A binder at this site on Metallopeptidase toxin 3 from Aliiruegeria had to cover a chemically mixed surface. Nonpolar side chains lay among both acidic and basic ones, and much of the site was made of loops, whose polar groups need new partners when water is displaced. None of the binders described here was made or assayed, so all structures and binding effects are computed predictions.

Target sequence: MMVSQKMKTSYPKLSAWIYDNLAKVPKNKKVFDAFVKYTEQKRGDMRAMLTTCSPTPIVDCRAMENANGEFSGGTDPNRVYIDVGICEKFEKSASDAKDPRMHILLESTLLHEMVHWGDWKDGKDQEYEEGKEFEKEAYGKDINRYW

Starting binder, a 94-residue minibinder: KSRKKDDDDDDDDSSSSSSKKLRKLDKRINKLFDEISELWRKYFDLKDPAEADGDSSPDANKELAKLKAKIKKKSIKWYNLVNKRQELLDELSQ

Computed backbone of the complex, before any changes:
């Protein structure tokens, strides 16, 4: 995974966490099988995306009103975004940075947006439910903020 | 149905020129993404059987190192192009 310069500068702890933890996803069979299924990409390509520095969508951040993450392939096909409220909470709160609920939220949010990226890469429109269906299959439920 | 090749005038070439610039940049980014993905596929096609067999030949290790070096160079270039794309969008939005 690659992160933006803004992420490295503003959220160095979160940036380090992203590098370390998404690389472990291919060892989680349930999550990774769902991810490959919903991205509709080759399994080897998705393994490479998660375990290497590139090629991946670049992880960035922006303010959002009612979402944990965002992907807009028509305007920004090379980036996925995390809401800055989540980024700030992880970076400024040691207890939240260690909380398993925060870890699942970050992992699910990034993988959710990469499902949309995978669909866009295949020429499919972003569909409202594919990211949520991925989460339901991978984690057994929609993942929401615990706060 | 539609057809519609039209001779509508270009009122502003600066906008058309900026769209061309963005499309050319996207073409480079996407081509480079695909090249890097192909190199990673070759890397794992070679690495996965070697690990499964418990076999680590010097020739396979040299090829793996060569692939990683090529991937690194292309990945840096790809990342810089994506950042350049963002700079272009920022300029256009002012």
């Amino acid at each position: 995974m690659m992160v933006s310069q803004k992420m490295k500068t503003s959220y160095p702890k979160l940036s380090a966490w992203i590098y370390d933890n998404l690389a472990k996803v291919p060892k989680n069979k349930k999550v990774f099988d769902a991810f490959v299924k919903y991205t509709e990409q080759k399994r080897g390509d998705m393994r490479a995306m998660l375990t290497t520095c590139s090629p991946t969508p670049i992880v960035d951040c922006r303010a959002m009103e009612n979402a944990n993450g965002e992907f807009s392939g028509g305007t920004d096909p090379n980036r996925v975004y995390i809401d800055v409220g989540i980024c700030e909470k992880f970076e400024k709160s040691a207890s939240d940075a260690k909380d398993p609920r925060m870890h699942i939220l970050l992992e699910s949010t990034l993988l959710h947006e990469m499902v949309h990226w995978g669909d866009w890469k295949d020429g499919k429109d972003q569909e409202y439910e594919e990211g949520k269906e991925f989460e339901k299959e991978a984690y057994g439920k929609d993942i929401n903020r615990y706060w | 149905k539609s057809r519609k090749k039209d001779d509508d005038d270009d009122d502003d070439d600066s906008s058309s020129s900026s769209s061309k610039k963005l499309r050319k940049l996207d073409k480079r980014i996407n081509k480079l993404f695909d090249e890097i993905s192909e190199l990673w596929r070759k890397y794992f096609d070679l690495k996965d059987p070697a690990e499964a067999d418990g076999d680590s030949s010097p020739d396979a290790n040299k090829e793996l190192a060569k692939l990683k070096a090529k991937i690194k160079k292309k990945s840096i270039k790809w990342y810089n192009l994506v950042n350049k794309r963002q700079e272009l969008l920022d300029e256009l939005s002012q």

The binder met the target with two helices, the first carrying F33, W40 and F44 and the second W78, Y79 and R85. Each step made one or more substitutions in the reference, meaning the best design up to that point, which was initially the starting binder.

Step 1 combined S75→E, R85→I and Q86→L in the second helix. Binder S75 had hydrogen-bonded to target S54, R85 had bonded to the backbone of target T75 and rested against P77, and Q86 had grazed target D76, R79 and Y81. Predicted binding deteriorated sharply versus the reference. The variant could not be placed reliably on the target. Isoleucine cannot supply arginine's hydrogen bond and glutamate is much larger than serine, but the blame could not be assigned to any one substitution.

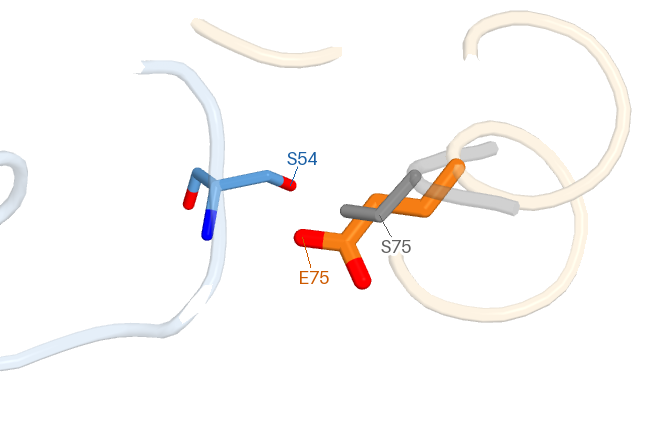
S75→E near target S54, with the variant laid onto the earlier pose; in the close-ups the old side chain is gray, the new one orange and the target's residues blue. Each close-up shows one of several predicted models, with close polar atoms joined by dashes; the text counts only contacts that most of the models share.

Step 2 made I29→A, V82→I and R85→N. Binder I29 had only brushed target N78, V82 had sat against target I58 and N78, and R85 had reached the T75 backbone. For this binder, the modelled association was strongly disfavored relative to the reference. No dependable binding geometry emerged. Asparagine may have been too short to reach the loop, or isoleucine may have crowded position 82.

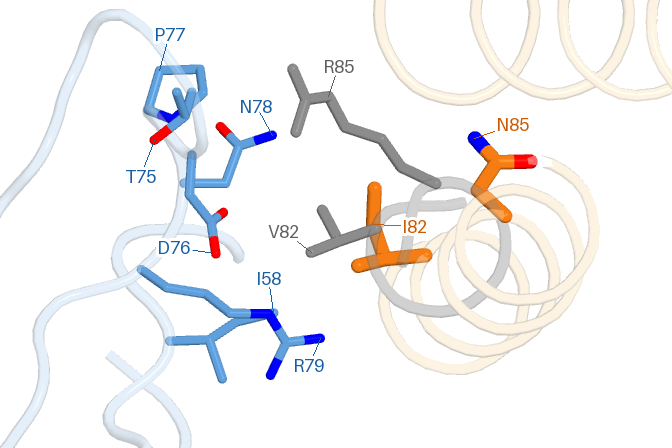
V82→I and R85→N, with target I58 and residues T75 to R79.

Step 3 made F44→Y, Y79→W and R85→K. Binder F44 had lain against target R47 and A48, Y79 had covered target M2 and I58 while bonding to the V3 backbone, and R85 had engaged target T75 and P77. The variant's predicted affinity decreased greatly. Its position on the target was uncertain. Each substitution kept its chemical class, which suggested that shape and donor placement mattered in at least one of these positions.

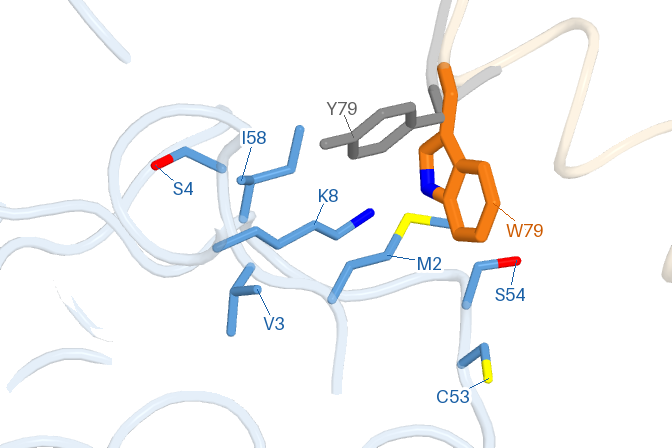
Y79→W laid onto the earlier pose, near target M2, V3, S4 and I58.

Step 4 made F33→I, D48→Q and W78→R. Binder F33 had contacted target P55, T56 and W117, D48 had formed a salt bridge with target R47, and W78 had nestled against target M2, T56 and I58. Following these substitutions, the complex showed severely impaired binding in the prediction. There was no trustworthy arrangement to inspect. Removing aromatic rings, neutralizing a salt-bridge partner and putting a charge on a largely nonpolar patch were all plausible causes.

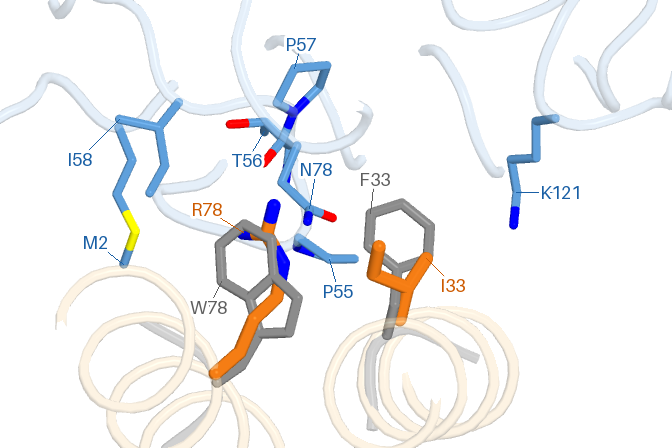
W78→R and F33→I laid onto the earlier pose, near target M2, P55, T56 and I58.

Step 5 was Y79→F alone. The binder's tyrosine had touched target M2 and I58 and hydrogen-bonded to the V3 backbone. If tested, this variant would be expected to come out far behind the reference. It found no well-defined place on the target. Phenylalanine lacks only the hydroxyl, so the likely explanation was that this group's bond to the backbone helped locate the ring.

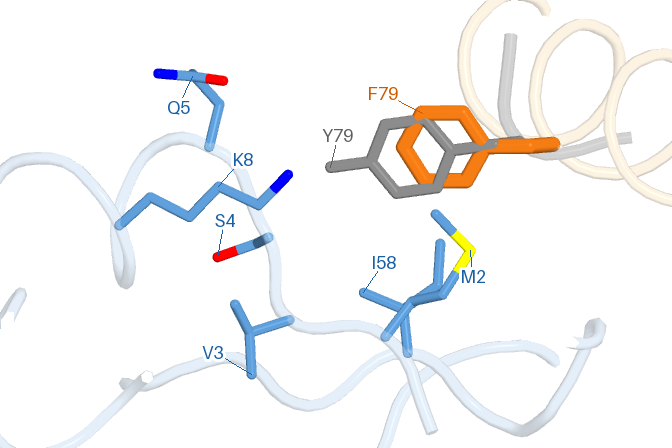
Y79→F, with target M2, V3, S4, Q5 and I58.

Step 6 made F33→Y, F44→L and V82→I. Binder F33 had leaned on target P55, T56 and W117, F44 on target R47 and A48, and V82 on target I58 and N78. With these substitutions, the binder was predicted to hold the target far more loosely. The complex was too uncertain for contacts to be read. A poorly accommodated hydroxyl at 33, a lost ring at 44 or extra bulk at 82 could each have contributed.

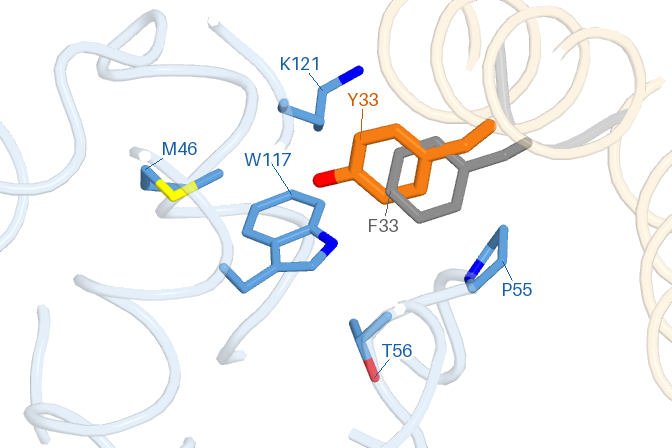
F33→Y, with target P55, T56, W117 and K121.

Step 7 was R85→K by itself, replacing the binder arginine that had bonded to the target T75 backbone and lain against P77. Computed binding deteriorated versus the reference. The binder shifted, and the lysine only skimmed target P77 and N78, without the hydrogen bond. Positive charge alone was apparently insufficient, and arginine's longer reach and flat, donor-rich end probably suited this loop better.

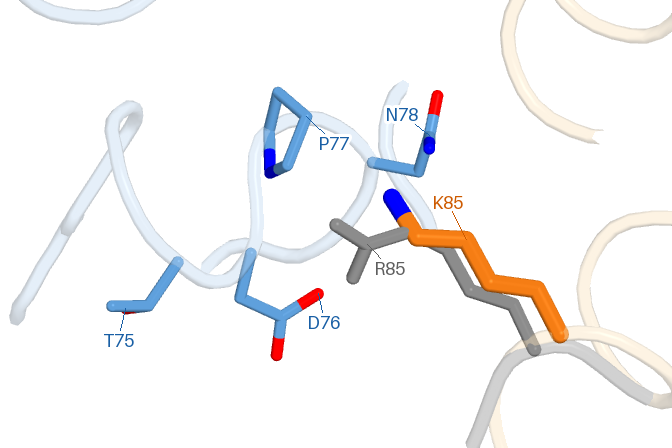
R85→K, with target T75, D76, P77 and N78.

Step 8 was Q86→E. The binder's glutamine had made only glancing contact with target D76, R79 and Y81. For the binder carrying it, the predicted association was heavily disfavored relative to the reference. No reliable complex was obtained. Since the two side chains are nearly the same size, the new negative charge was the likely cause, perhaps through repulsion from target D76 despite the nearby R79.

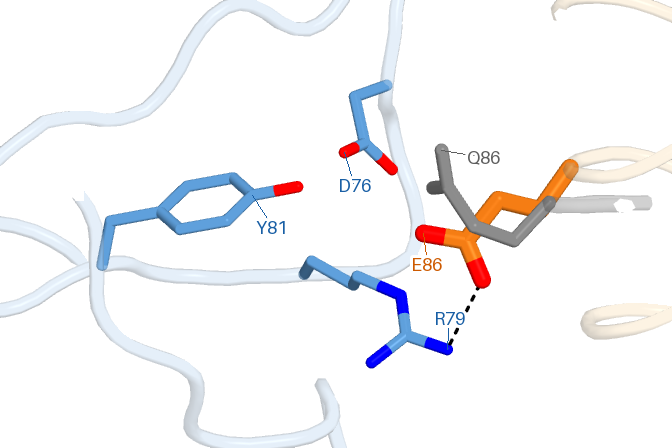
Q86→E, with target D76, R79 and Y81.

Step 9 was D34→E in the first helix, where the binder's aspartate had just reached target K121. The variant's predicted affinity was roughly maintained, and the reference stayed as it was. The glutamate made no lasting contact with the target, suggesting that this peripheral charge contributed little.

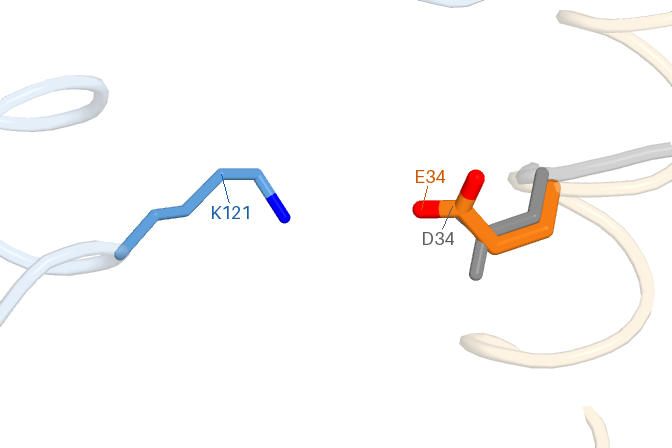
D34→E, with target K121.

Step 10 made S37→T, W78→F and Y79→M. Binder S37 had brushed target P55, W78 had covered target M2, T56 and I58, and Y79 had touched target M2 and I58 and bonded to the V3 backbone. Following these substitutions, the modelled complex showed impaired binding. T37 rested against target D45, F78 against only P55, and M79 against only M2. Both smaller side chains had left target I58 and the V3 bond was gone, which probably explained the loss. A recognizable complex nevertheless survived, so the tyrosine hydroxyl was not essential in every setting.

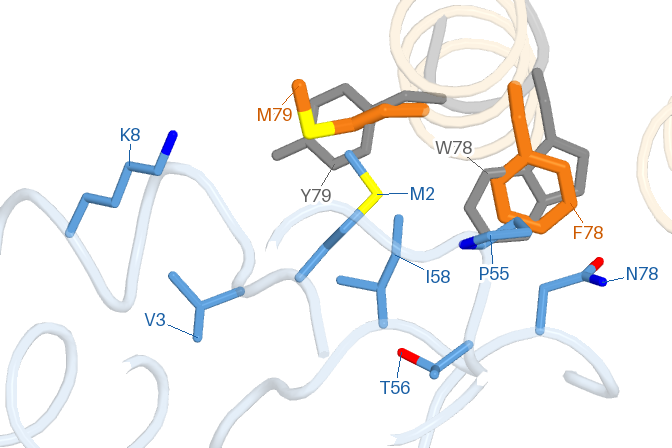
Y79→M and W78→F, with target M2, V3, P55, T56 and I58.

Step 11 was Y79→W alone, at the binder position that had joined nonpolar contact with target M2 and I58 to a bond with the V3 backbone. On testing, it would be expected to finish well behind the reference. Its placement could not be established. Tryptophan is wider and carries its donor elsewhere, so it probably could not reproduce tyrosine's fit.

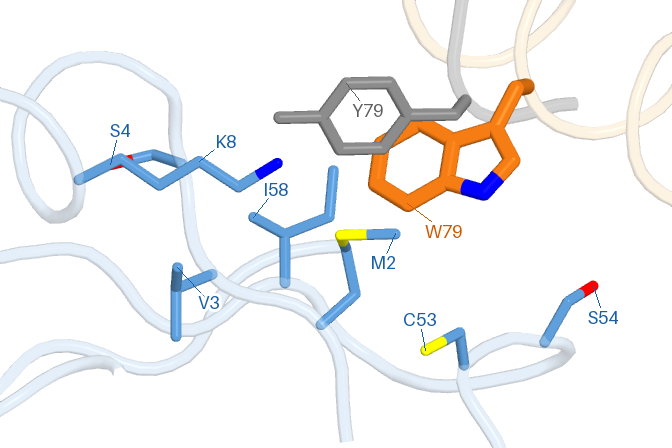
Y79→W, with target M2, V3, S4, S54 and I58.

Step 12 made D34→Q, W40→F and F44→L. Binder D34 had grazed target K121, W40 had touched target T52 and bonded to the S54 backbone, and F44 had lain on target R47 and A48. With these in place, the binder was predicted to bind much more loosely. No credible geometry resulted. The lost indole donor at 40 and the lost ring at 44 were likelier causes than the peripheral substitution at 34, though none was isolated.

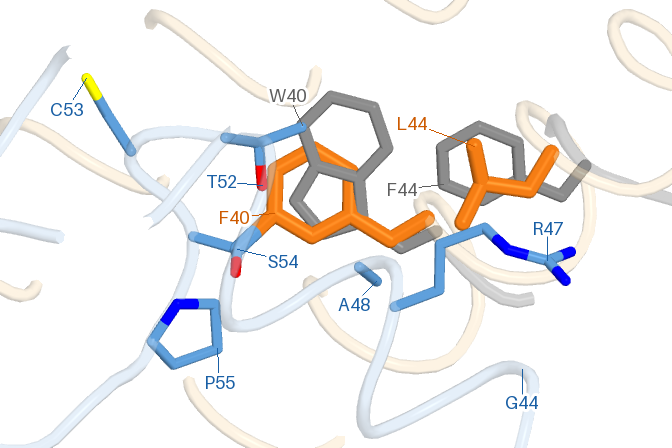
W40→F and F44→L, with target R47, A48, T52 and S54.

Step 13 was S37→T alone, replacing the binder serine that had lightly touched target P55. Predicted binding improved, and this variant became the reference. T37 itself only brushed target D45, but contacts changed elsewhere. Binder W78 gained target P55 and Y79 gained V3. Binder W40 left target T52 and traded its bond to the S54 backbone for one to the side chain, while binder S75 lost its bond to S54. The added methyl may have reseated the helices slightly, although its own contact did not explain the gain. The result also pointed to positions 78 and 79 as the trouble in step 10.

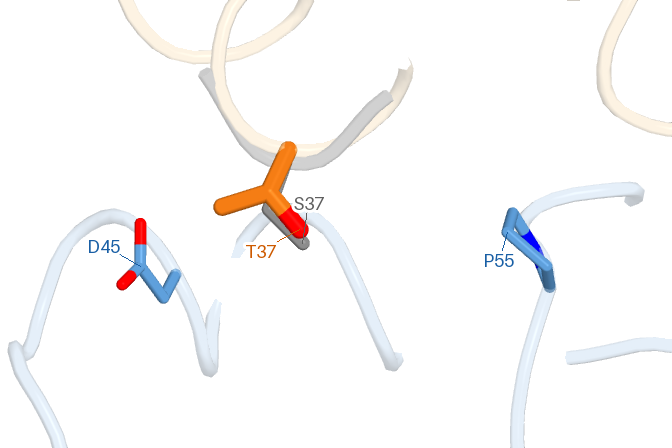
S37→T, with target D45 and P55.

Step 14 added Y43→F, V82→A and Q86→K to the T37 design. Binder Y43 had made no persistent target contact, V82 had sat against target I58 and N78, and Q86 had skimmed target D76, R79 and Y81. For this binder, the computed association was favored over the reference, and all three substitutions were carried forward. F43 remained out of contact, A82 touched only target N78, K86 lay along target R79, and binder L89 gained contact with target T75. A smaller residue at 82 may have let the helix settle closer. Lysine may also have suited the vicinity of target D76 better than glutamate had, although it formed no salt bridge. The credit could not be divided among them.

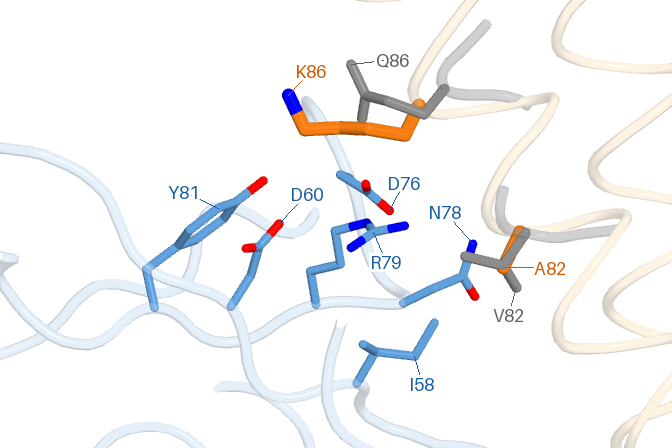
Q86→K and V82→A, with target I58, D76, N78, R79 and Y81.

Step 15 was D45→A at the binder's own D45, which had no regular contact with the target. Predicted affinity was about maintained, and the substitution was not kept. Alanine made no stable contact either, consistent with a position outside the interface.

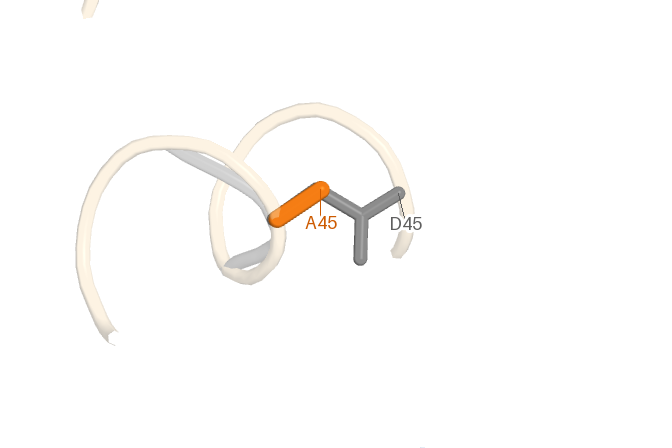
Binder D45→A, with no target residue close enough to be drawn.

Step 16 made R41→H, F44→E and Y79→F. Binder R41 had formed a salt bridge with target D45 while lying near the like-charged K42, and F44 had covered target R47 and A48. Binder Y79 had contacted target M2, V3 and I58 and bonded to the backbone of V3 and Q5. Following these substitutions, the complex was predicted to show greatly impaired binding. H41 hydrogen-bonded to target D45. E44 touched target G44 and formed a salt bridge with R47, while binder D48 lost its own bridge to that arginine. F79 kept target M2 and I58 but lost the backbone bonds, and binder W78 lost target M2. The new ion pair thus seemed only to replace an existing one, and Y79→F, already damaging alone, probably contributed.

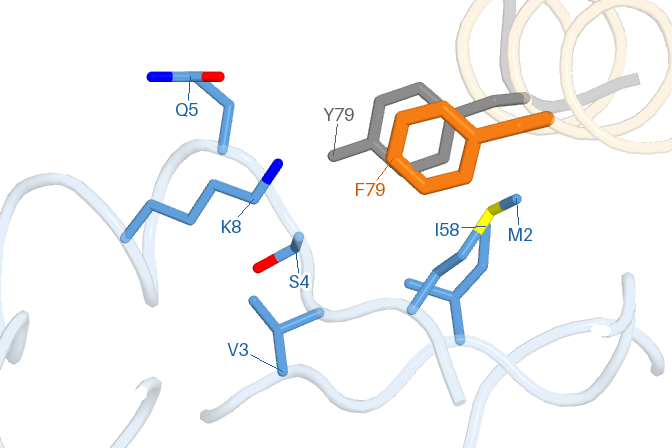
Y79→F, with target M2, V3, Q5 and I58.

Step 17 was L89→Q, where the binder's leucine had rested on target T75 and D76. If tested, it would be expected to come out about level with the reference, which was retained. Glutamine kept the contact with target T75 but not D76, suggesting that this edge of the interface tolerated a polar side chain.

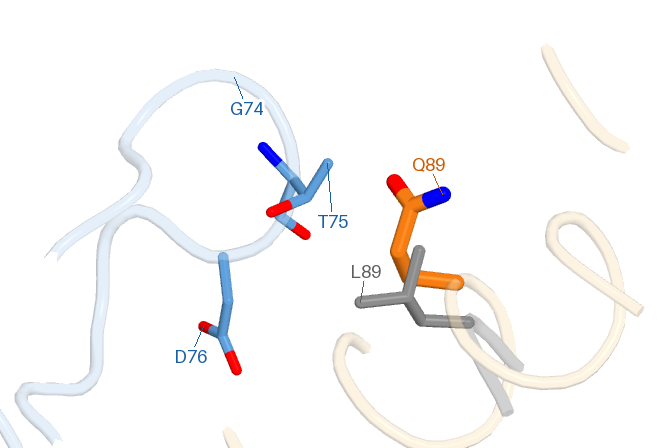
L89→Q, with target G74, T75 and D76.

The best design overall was that of step 14, carrying S37→T, Y43→F, V82→A and Q86→K. It was predicted to bind far better than the starting binder, and its interface was modelled with confidence.

Final binder: KSRKKDDDDDDDDSSSSSSKKLRKLDKRINKLFDEITELWRKFFDLKDPAEADGDSSPDANKELAKLKAKIKKKSIKWYNLANKRKELLDELSQ

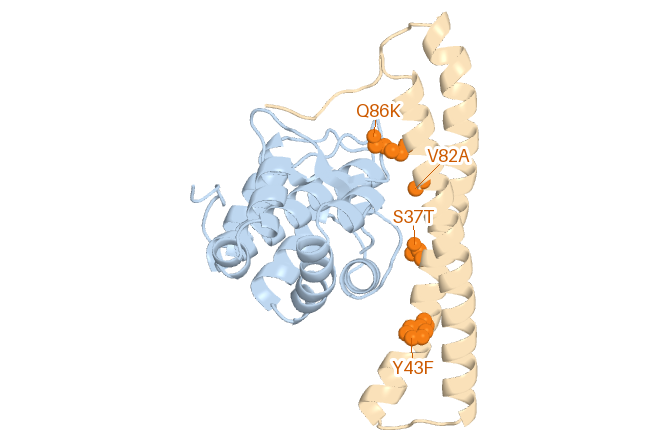
The whole final complex, with the target pale blue, the binder pale orange and the side chains that differ from the start as orange spheres.

For this target, the predictions favored a binder with large aromatics over the patch around target M2 and I58: tryptophan at 78, and tyrosine at 79 to bond with the backbone of target V3 and Q5. They also favored arginine at 85, which bonded to the target T75 backbone and in the final design paired with D76. On the first helix, the best design kept F33 against target W117, I36 against P55, and W40 and F44 against A48, with binder R41 and D48 forming salt bridges to target D45 and R47. None of these first-helix residues was varied alone, so the case for each was weaker.

The predicted gains came from beside these anchors, with threonine at 37 and with alanine at 82 and lysine at 86, the latter pair introduced together with F43. Binder positions 34, 45 and 89 tolerated the single substitutions tried. The predictions argued against glutamate at 86, lysine at 85, and even a closely related aromatic in place of Y79.